Researcher: The target is a DUF2634 domain-containing protein from Eubacteriales, possibly just one domain of it.

Target sequence: MSISNINQFNWIDSFLSDISIRSNNVQMRIIAEESVTYKLSFIEYIALEYIGHWDESIIESIQADLQGELIEKALSEVKKNYLDTEIPFCEKHIYDTWIQVNIKISDGGEVKVVCKDITIEVTSE

Starting antibody Fv: VH: EVQLVESGGGLVQPGGSLRLSCAASGFTADVYINHWVRQAPGKGLEWVASISGNSGNTYYADSVKGRFTISADTSKNTAYLQMNSLRAEDTAVYYCARLSVTVTTTPITQKRYWGQGTLVTVSS VL: DIQMTQSPSSLSASVGDRVTITCRASQDIYYRLAWYQQKPGKAPKLLIYSASSLESGVPSRFSGSRSGTDFTLTISSLQPEDFATYYCQQSNLFRPIWTFGQGTKVEIK

Predicted structure:
């Protein structure tokens, strides 16, 4: 999935209707006009941060980058967990490319996710 | 080249029926929402009905509820408007329109398309 | 139900004039407002979507703006081909339902 696909789309006026946390993945439903519903799945997430939640979360922007402060913070915590179990830190995380996704909400709230991949599905009700 | 082409308009007496068709071509999309919009002679645009391609849910303006039925045949890329119990005030040019969404393009495409219109005349 | 109140219903203007058309929504619709141009015998042509975004191929003399529930279409310098009827249109967020303004006919003075 190309992050350019997400970054170049105009998400303004879309409504973040729910966030679901499922084991290894985060899913978000984003409602655009006429009940067009985007489902973003953040595959193999290692961080989720949401500050400033409102009942109706109107999106200002979504940007996905291959760099970000939360990536390093999240990987540090994952590394600690492996050390605590006496299992050697898996070099897989060193070779992985991580994505940080920032979702800005109109009233100043922000959602951040660090994951390996992003998939997009769309439907209408 | 994407196209919407309406057909099925014509002259009908009050109380009669017509079925309009909106044939779509050149579309590659994940989601379609089909709309009908009408315009009486010398008047403004009036939204009539819509159908969501995924759910099949239908929506109608109050002026046509119970008389008109919107439907779609995905295999033929065609939307329909069945108009029953027609009245003189239903005389209009009927346009089909479509909201089309594709998530595999860069950027994601969310666009509206219009047909050319078909004339329905209801007169005694 | 959301109502769109468009004004004026008609106006007369000369080539080169700055023309402003307004629509007011009966409740907050955020940026879900489009502007269309229609000439006699033709389908509506999209000019502006998402309140202020210019459709591809539309001249830059057309612009749209939003202030709360008030929306404005501006033609900065009217051209001969701009004499037409203009409609605003909102789309509902949760249901595929459209509402049009009454239209504004722009005529030669």
């Amino acid at each position: 999935m190309s992050i350019s696909n997400i970054n170049q789309f105009n998400w303004i006026d879309s409504f973040l209707s729910d966030i679901s946390i499922r084991s290894n993945n985060v899913q978000m439903r984003i409602i655009a006009e006429e009940s067009v519903t985007y489902k973003l799945s953040f595959i193999e997430y290692i961080a989720l941060e949401y500050i400033g939640h409102w009942d109706e979360s109107i999106i200002e922007s979504i940007q996905a980058d291959l760099q970000g402060e939360l990536i390093e913070k999240a990987l540090s915590e994952v590394k600690k967990n492996y050390l605590d179990t006496e299992i050697p830190f898996c070099e897989k995380h060193i070779y992985d490319t991580w994505i940080q996704v920032n979702i800005k909400i109109s009233d100043g709230g922000e959602v951040k996710v660090v994951c390996k991949d992003i998939t997009i599905e769309v439907t209408s009700e | 080249e994407v196209q919407l082409v309406e057909s099925g308009g014509g002259l009908v007496q009050p109380g009669g029926s017509l079925r309009l068709s909106c044939a779509a071509s050149g579309f590659t999309a994940d989601v379609y929402i089909n709309h009908w919009v009408r315009q009486a002679p010398g008047k403004g645009l009036e939204w009539v009905a819509s159908i969501s391609g995924n759910s099949g849910n239908t929506y109608y303006a109050d002026s046509v509820k119970g008389r008109f039925t919107i439907s779609a045949d995905t295999s033929k890329n065609t939307a329909y408007l069945q108009m029953n119990s027609l009245r003189a005030e239903d005389t209009a040019v009927y346009y089909c329109a479509r909201l089309s969404v594709t998530v595999t393009t860069t950027p994601i495409t969310q666009k509206r398309y219009w047909g050319q219109g078909t004339l329905v005349t209801v007169s005694s | 139900d959301i109502q769109m109140t468009q004004s004026p219903s008609s106006l007369s203007a000369s080539v080169g004039d700055r023309v402003t058309i307004t629509c007011r929504a009966s409740q907050d619709i955020y940026y879900r407002l489009a502007w269309y141009q229609q000439k006699p015998g033709k389908a509506p042509k999209l000019l502006i979507y998402s309140a202020s975004s210019l459709e591809s191929g539309v001249p830059s003399r057309f612009s749209g703006s939003r202030s709360g529930t008030d929306f404005t279409l501006t033609i900065s310098s009217l051209q001969p081909e701009d004499f037409a009827t203009y409609y605003c249109q909102q789309s509902n967020l949760f249901r595929p339902i459209w509402t049009f303004g009454q239209g504004t006919k722009v005529e030669i003075k």

Where is the site?

Modeller: It spans acidic target residues Asp13, Glu33 and Glu34, a hydrophobic patch including Phe9, Tyr38 and Val122, and the C-terminal end. HC and LC mark the binder's heavy and light chains, each numbered sequentially. Every structure, gain, loss and unchanged result here is computed rather than measured.

Researcher: Explain what HC Ser52 to Lys with HC Thr105 to Gln does to binding.

Modeller: Predicted binding stays about the same, so the starting design stays. Position 52 trades a hydrogen bond with target Ser124 for one with Ser35, while position 105 loses its backbone bond to target Asn5. Neighbouring bonds to the target's tail also go, so the contacts don't explain the tolerance.

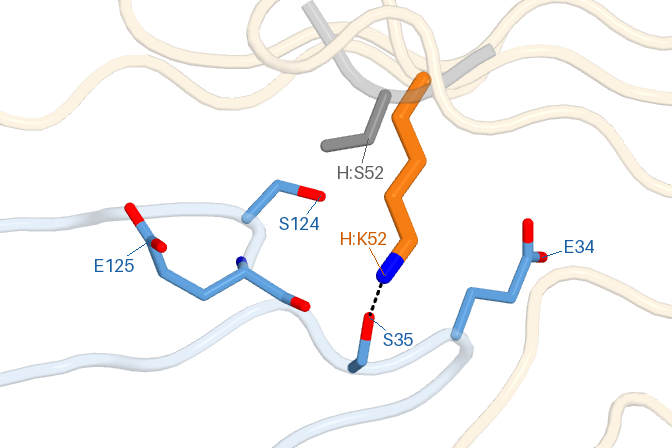
HC Ser52 to Lys near target Ser35 and Ser124, with the old side chain gray, the new orange and target residues blue. Only one of the repeated predictions is pictured each time, with dashes for its possible hydrogen bonds; the description keeps to bonds found in a majority of the models.

Researcher: Would HC Gln110 to Leu with LC Leu93 to Met bind any differently?

Modeller: Yes, far more weakly, by prediction. Gln110 hydrogen-bonds to target Glu33 and Tyr38, which leucine's side chain cannot do, and Leu93 rests against target Ile31 and Ala32. The mutant cannot be placed reliably, so the cause is uncertain.

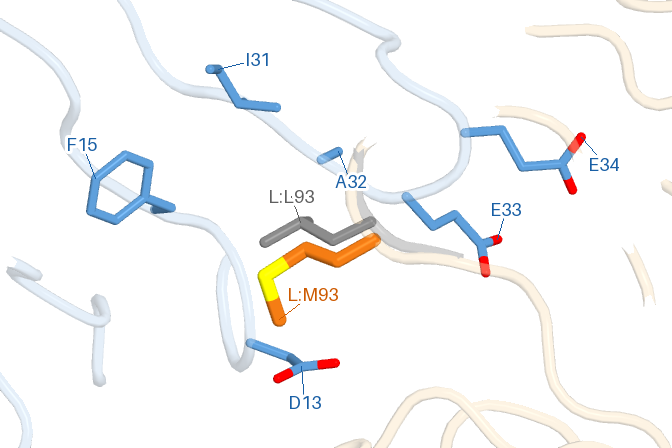
LC Leu93 to Met, overlaid on the earlier pose, near target Ile31 and Ala32.

Researcher: Is HC Val101 to Trp with LC Tyr31 to Asn worth it?

Modeller: Probably not; binding is predicted to fall. Val101 nestles against target Val36, Tyr38 and Val122, and Tyr31 against target Ile12 and Asp13. Tryptophan may be too bulky and asparagine too small, though the mutant's pose is uncertain.

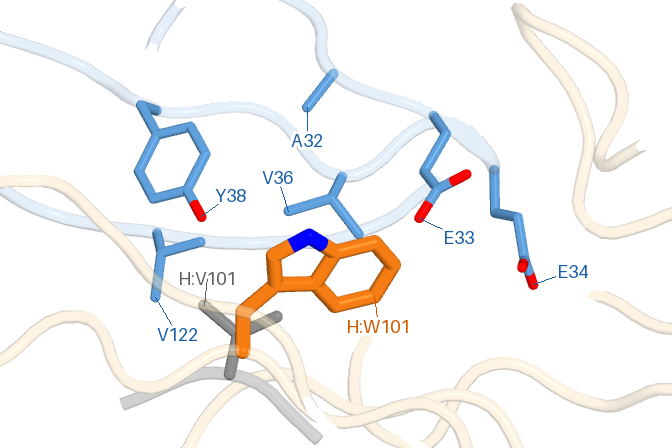
HC Val101 to Trp, overlaid on the earlier pose, near target Val36, Tyr38 and Val122.

Researcher: Does binding survive LC Ile29 to Leu and LC Tyr30 to His intact?

Modeller: Yes, essentially intact in the model, though neither is kept. Position 29 only grazes target Asp13 either way. Histidine gives up tyrosine's packing against target Ile58, suggesting that contact matters little.

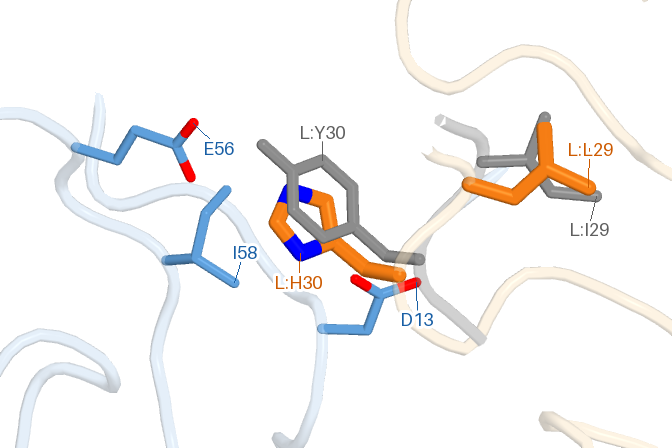
LC Ile29 to Leu and Tyr30 to His near target Asp13, Glu56 and Ile58.

Researcher: Explain what HC Asn57 to Asp with HC Ile108 to Glu does.

Modeller: It greatly impairs predicted binding. Asn57 hydrogen-bonds to the backbone of target Glu125, while Ile108 lies against target Phe9, Trp11 and Tyr38. No dependable pose emerges, but negative charge plausibly suits neither an acidic neighbour nor an aromatic patch.

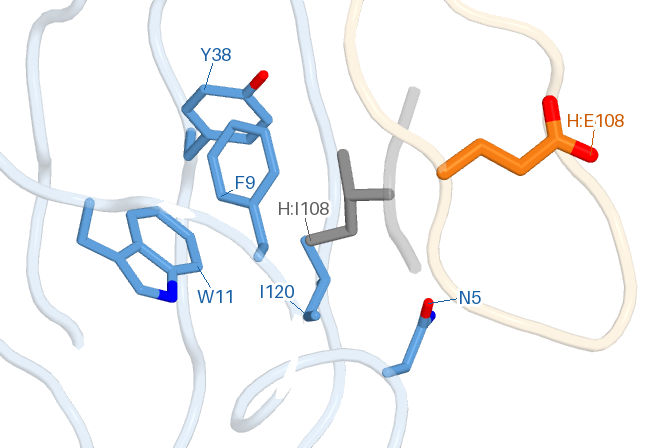
HC Ile108 to Glu, overlaid on the earlier pose, near target Phe9, Trp11 and Tyr38.

Researcher: Would HC Gln110 to Arg, LC Tyr31 to Arg and LC Phe94 to Arg change binding?

Modeller: Yes, it is predicted to strengthen, making this the best design so far. Arg110 forms a salt bridge with target Glu33, where glutamine made a hydrogen bond. Arg31 keeps tyrosine's contacts and adds a salt bridge to target Asp13. Arg94 exchanges packing against target Phe15 and Ile31 for a bridge to Glu56. Charge complementarity probably helps, though no single arginine can be credited.

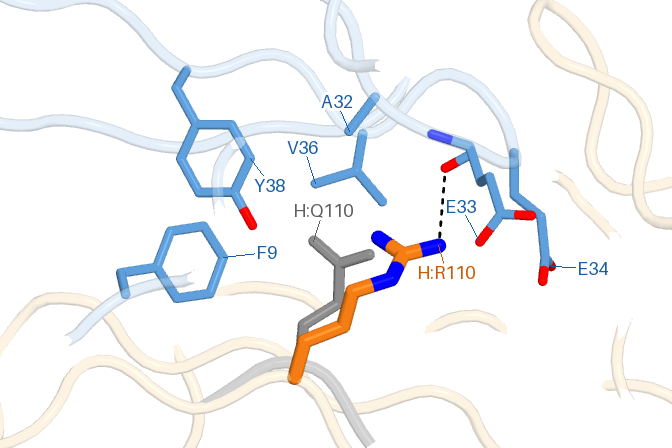
HC Gln110 to Arg near target Phe9, Glu33 and Tyr38.

Researcher: On that design, are HC His35 to Asn, LC Tyr49 to Gln and LC Pro96 to His worthwhile?

Modeller: Probably not; weaker binding is expected. The shorter Asn35 loses histidine's hydrogen bond to target Glu34. His96 keeps proline's contact with that glutamate and bonds to its backbone, apparently without compensating. Framework position 49 makes no steady contact either way, and HC Asn54 loses contacts with the target's tail.

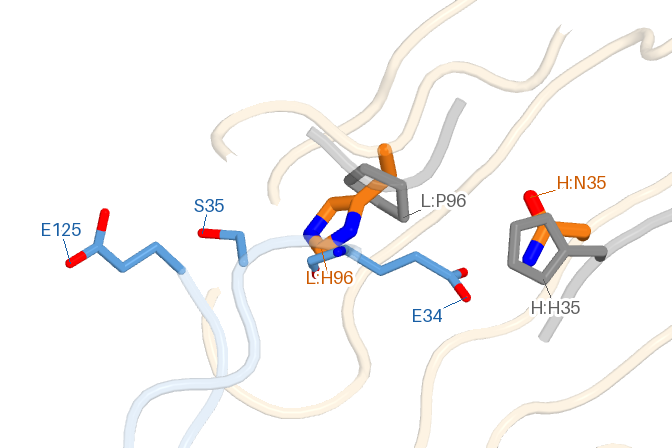
LC Pro96 to His and HC His35 to Asn near target Glu34 and Ser35.

Researcher: Does binding survive HC Val101 to Glu and LC Arg94 to Asn?

Modeller: No, it is predicted to weaken sharply, with no trustworthy pose. Glutamate would bring charge to valine's hydrophobic site, and asparagine cannot keep the salt bridge to target Glu56. Either could be responsible.

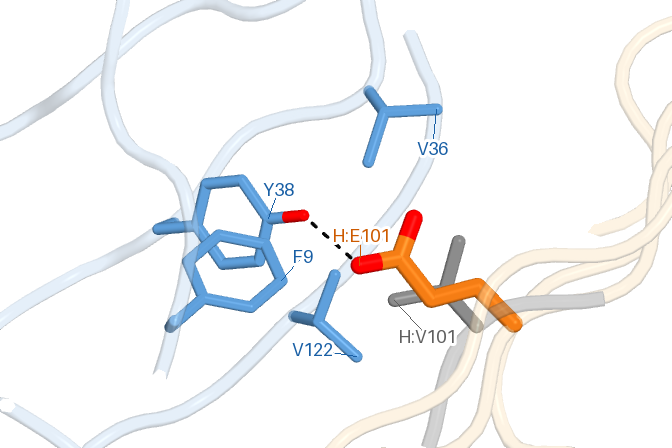
HC Val101 to Glu near target Val36, Tyr38 and Val122.

Researcher: Explain what HC Val31 to Ala with HC Pro107 to Ala does.

Modeller: It greatly enhances predicted binding, and both join the arginines in the best design so far. Ala31 retains contact with target Val122 and Thr123, while Ala107 only brushes target Gln8, where proline packed. HC Tyr32 gains a backbone bond to target Ser124, and HC Ser52 settles against target Ser124 and Glu125, although HC Val103 and Thr106 lose contacts. A smaller side chain or a freer CDR-H3 may improve seating, but the effects aren't separated.

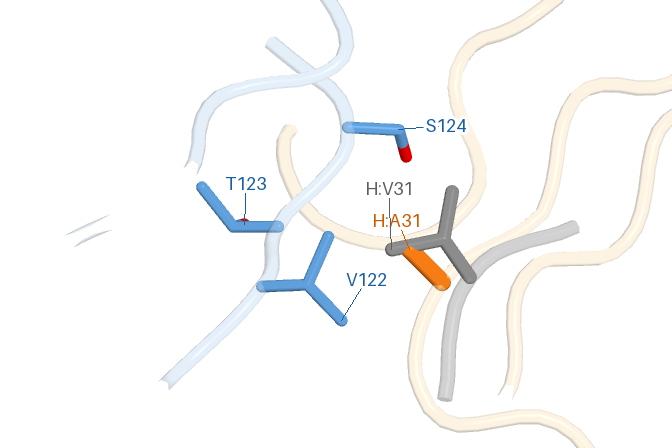
HC Val31 to Ala near target Val122, Thr123 and Ser124.

Researcher: Would adding HC Asp30 to Ile, HC His35 to Tyr and LC Arg32 to Pro make a difference?

Modeller: Yes, computed binding is far weaker. Ile30 largely loses aspartate's contact with target Val122. Tyr35 still bonds to target Glu34 and Pro32 still touches target Glu33, but LC contacts with target Ile12, Asp13 and Ile31 disappear. Proline may distort CDR-L1, and it removes a positive charge.

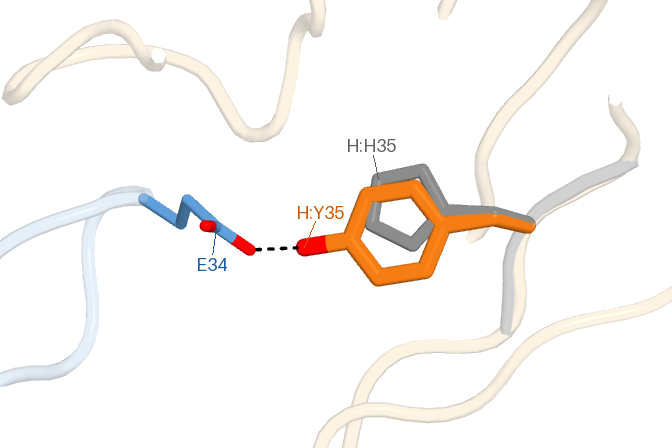
HC His35 to Tyr beside target Glu34.

Researcher: I'm thinking about HC Ser52 to Met, Val101 to Leu and Val103 to Tyr. Worth it?

Modeller: Probably not; a large drop is predicted. Met52 adds contact with target Ser35, but Leu101 loses target Tyr38 and Tyr103 loses target Val122. The larger CDR-H3 side chains seem to fit these strands less well than the valines.

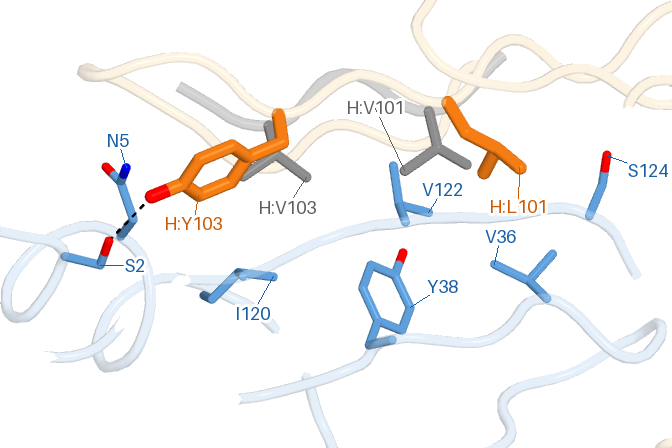
HC Val101 to Leu and Val103 to Tyr near target Val36, Tyr38, Ile120 and Val122.

Researcher: Does binding survive HC Tyr32 to Asn, Ser55 to Thr and Thr105 to Asp intact?

Modeller: No, modelled binding falls steeply. Position 32 loses its backbone bond to target Ser124, and Thr55 merely touches that serine, where Ser55 bonded to both it and Glu125. Position 105, previously loose, gains a backbone bond to target Ser4, apparently too little to offset the loosened tail.

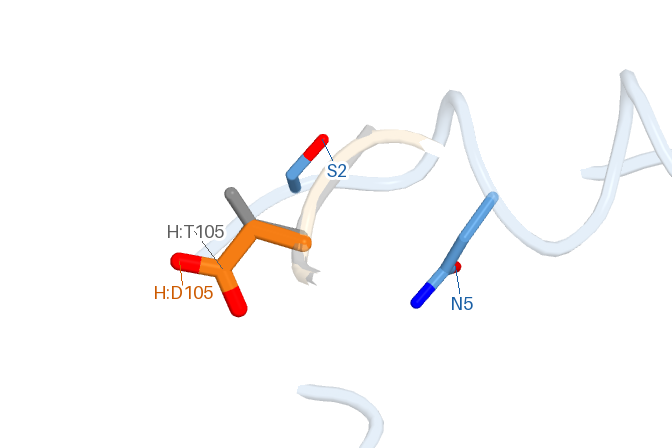
HC Thr105 to Asp near target Ser2 and Asn5.

Researcher: Explain what HC Tyr59 to Pro, Val101 to Leu and Ala107 to Gly do.

Modeller: They severely impair predicted binding and leave the pose unresolved. Proline cannot supply tyrosine's hydrogen bond to the backbone of target Glu125, and leucine may fit valine's site poorly. Ala107 hardly contacts the target, but glycine could make the loop too flexible.

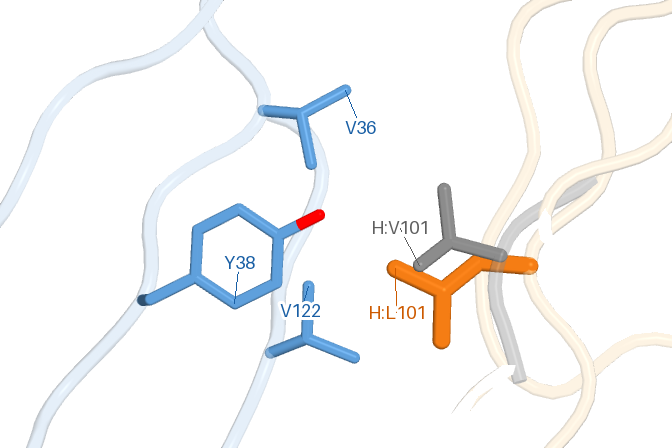
HC Val101 to Leu, overlaid on the earlier pose, near target Val36, Tyr38 and Val122.

Researcher: Would a mutant with HC Ile108 to Leu, LC Asn92 to Arg and LC Leu93 to Tyr bind differently?

Modeller: Yes, much more weakly in the prediction. Leu108 keeps target Phe9 and Trp11 and reaches Met1, but loses Asn5, Gln8 and Tyr38. Arg92 preserves its backbone bond to target Glu34. Tyr93 loses its own bond there and shifts from target Ile31 and Ala32 to Phe15. Shape may matter as much as hydrophobicity.

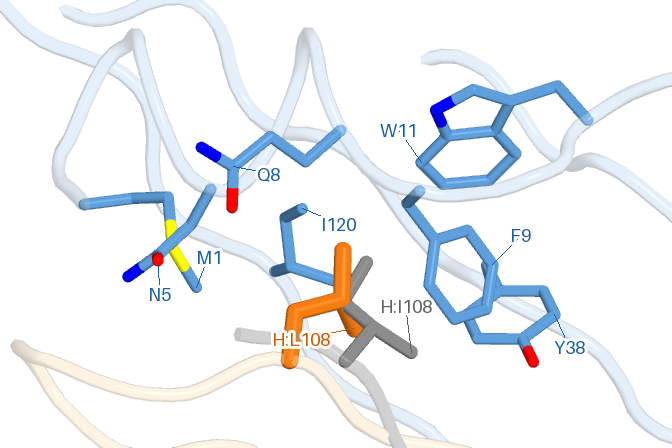
HC Ile108 to Leu near target Phe9, Trp11 and Tyr38.

Researcher: Are HC Gly53 to Gln, HC Asn57 to Tyr and LC Arg31 to Ser worth making?

Modeller: Probably not; binding is expected to fall a long way. Gln53 loses glycine's backbone bond to target Ser124, and Tyr57 touches target Glu125 without asparagine's hydrogen bond. Ser31 replaces the salt bridge to target Asp13 with a hydrogen bond and loses target Ile12. Both regions probably contribute.

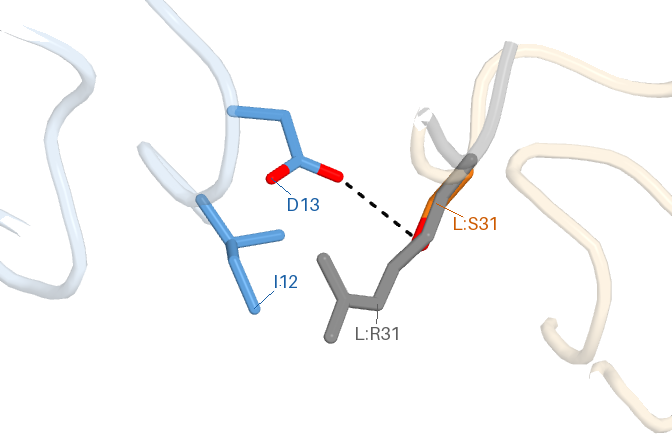
LC Arg31 to Ser near target Ile12 and Asp13.

Researcher: Which design is best overall?

Modeller: The one combining HC Val31 to Ala, Pro107 to Ala and Gln110 to Arg with LC Tyr31 to Arg and Phe94 to Arg. Its predicted binding is far better than the starting design's, and its interface is modelled confidently.

Final sequence: VH: EVQLVESGGGLVQPGGSLRLSCAASGFTADAYINHWVRQAPGKGLEWVASISGNSGNTYYADSVKGRFTISADTSKNTAYLQMNSLRAEDTAVYYCARLSVTVTTTAITRKRYWGQGTLVTVSS VL: DIQMTQSPSSLSASVGDRVTITCRASQDIYRRLAWYQQKPGKAPKLLIYSASSLESGVPSRFSGSRSGTDFTLTISSLQPEDFATYYCQQSNLRRPIWTFGQGTKVEIK

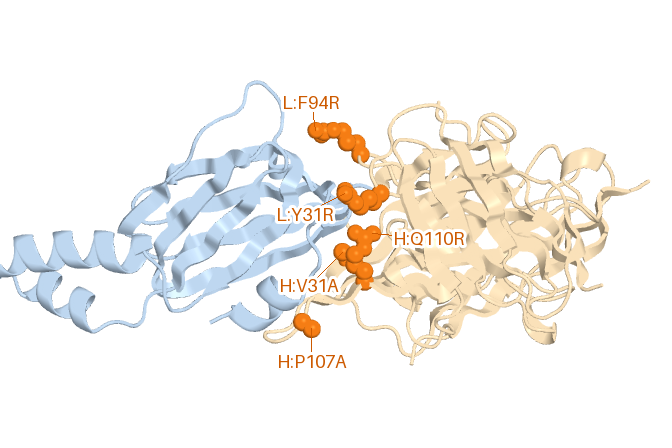
The final complex, with the target pale blue, the binder pale orange and side chains that differ from the start as orange spheres.

Researcher: What does this target want from a binder?

Modeller: The predictions favor positive charge near its acidic residues: LC Arg31 pairs with target Asp13, and HC Arg112 with target Glu33 and Glu34. The salt bridges from HC Arg110 and LC Arg94 are less certain, since in the final model these rest against target Phe9 and Phe15 instead.

They also favor branched aliphatic side chains on the hydrophobic surfaces, namely HC Val101, Val103 and Ile108 and LC Leu93, along with alanine at HC 31 and 107. HC His35 and the backbone of LC 92 and 93 hold target Glu34, while small or polar residues at HC 52 to 57 hold the target's tail.

They argue against extra bulk or negative charge at the hydrophobic patch, against new prolines at LC 32 and HC 59, and against short polar residues at LC 31. Every mutant combines substitutions, so each preference for a single position remains an inference.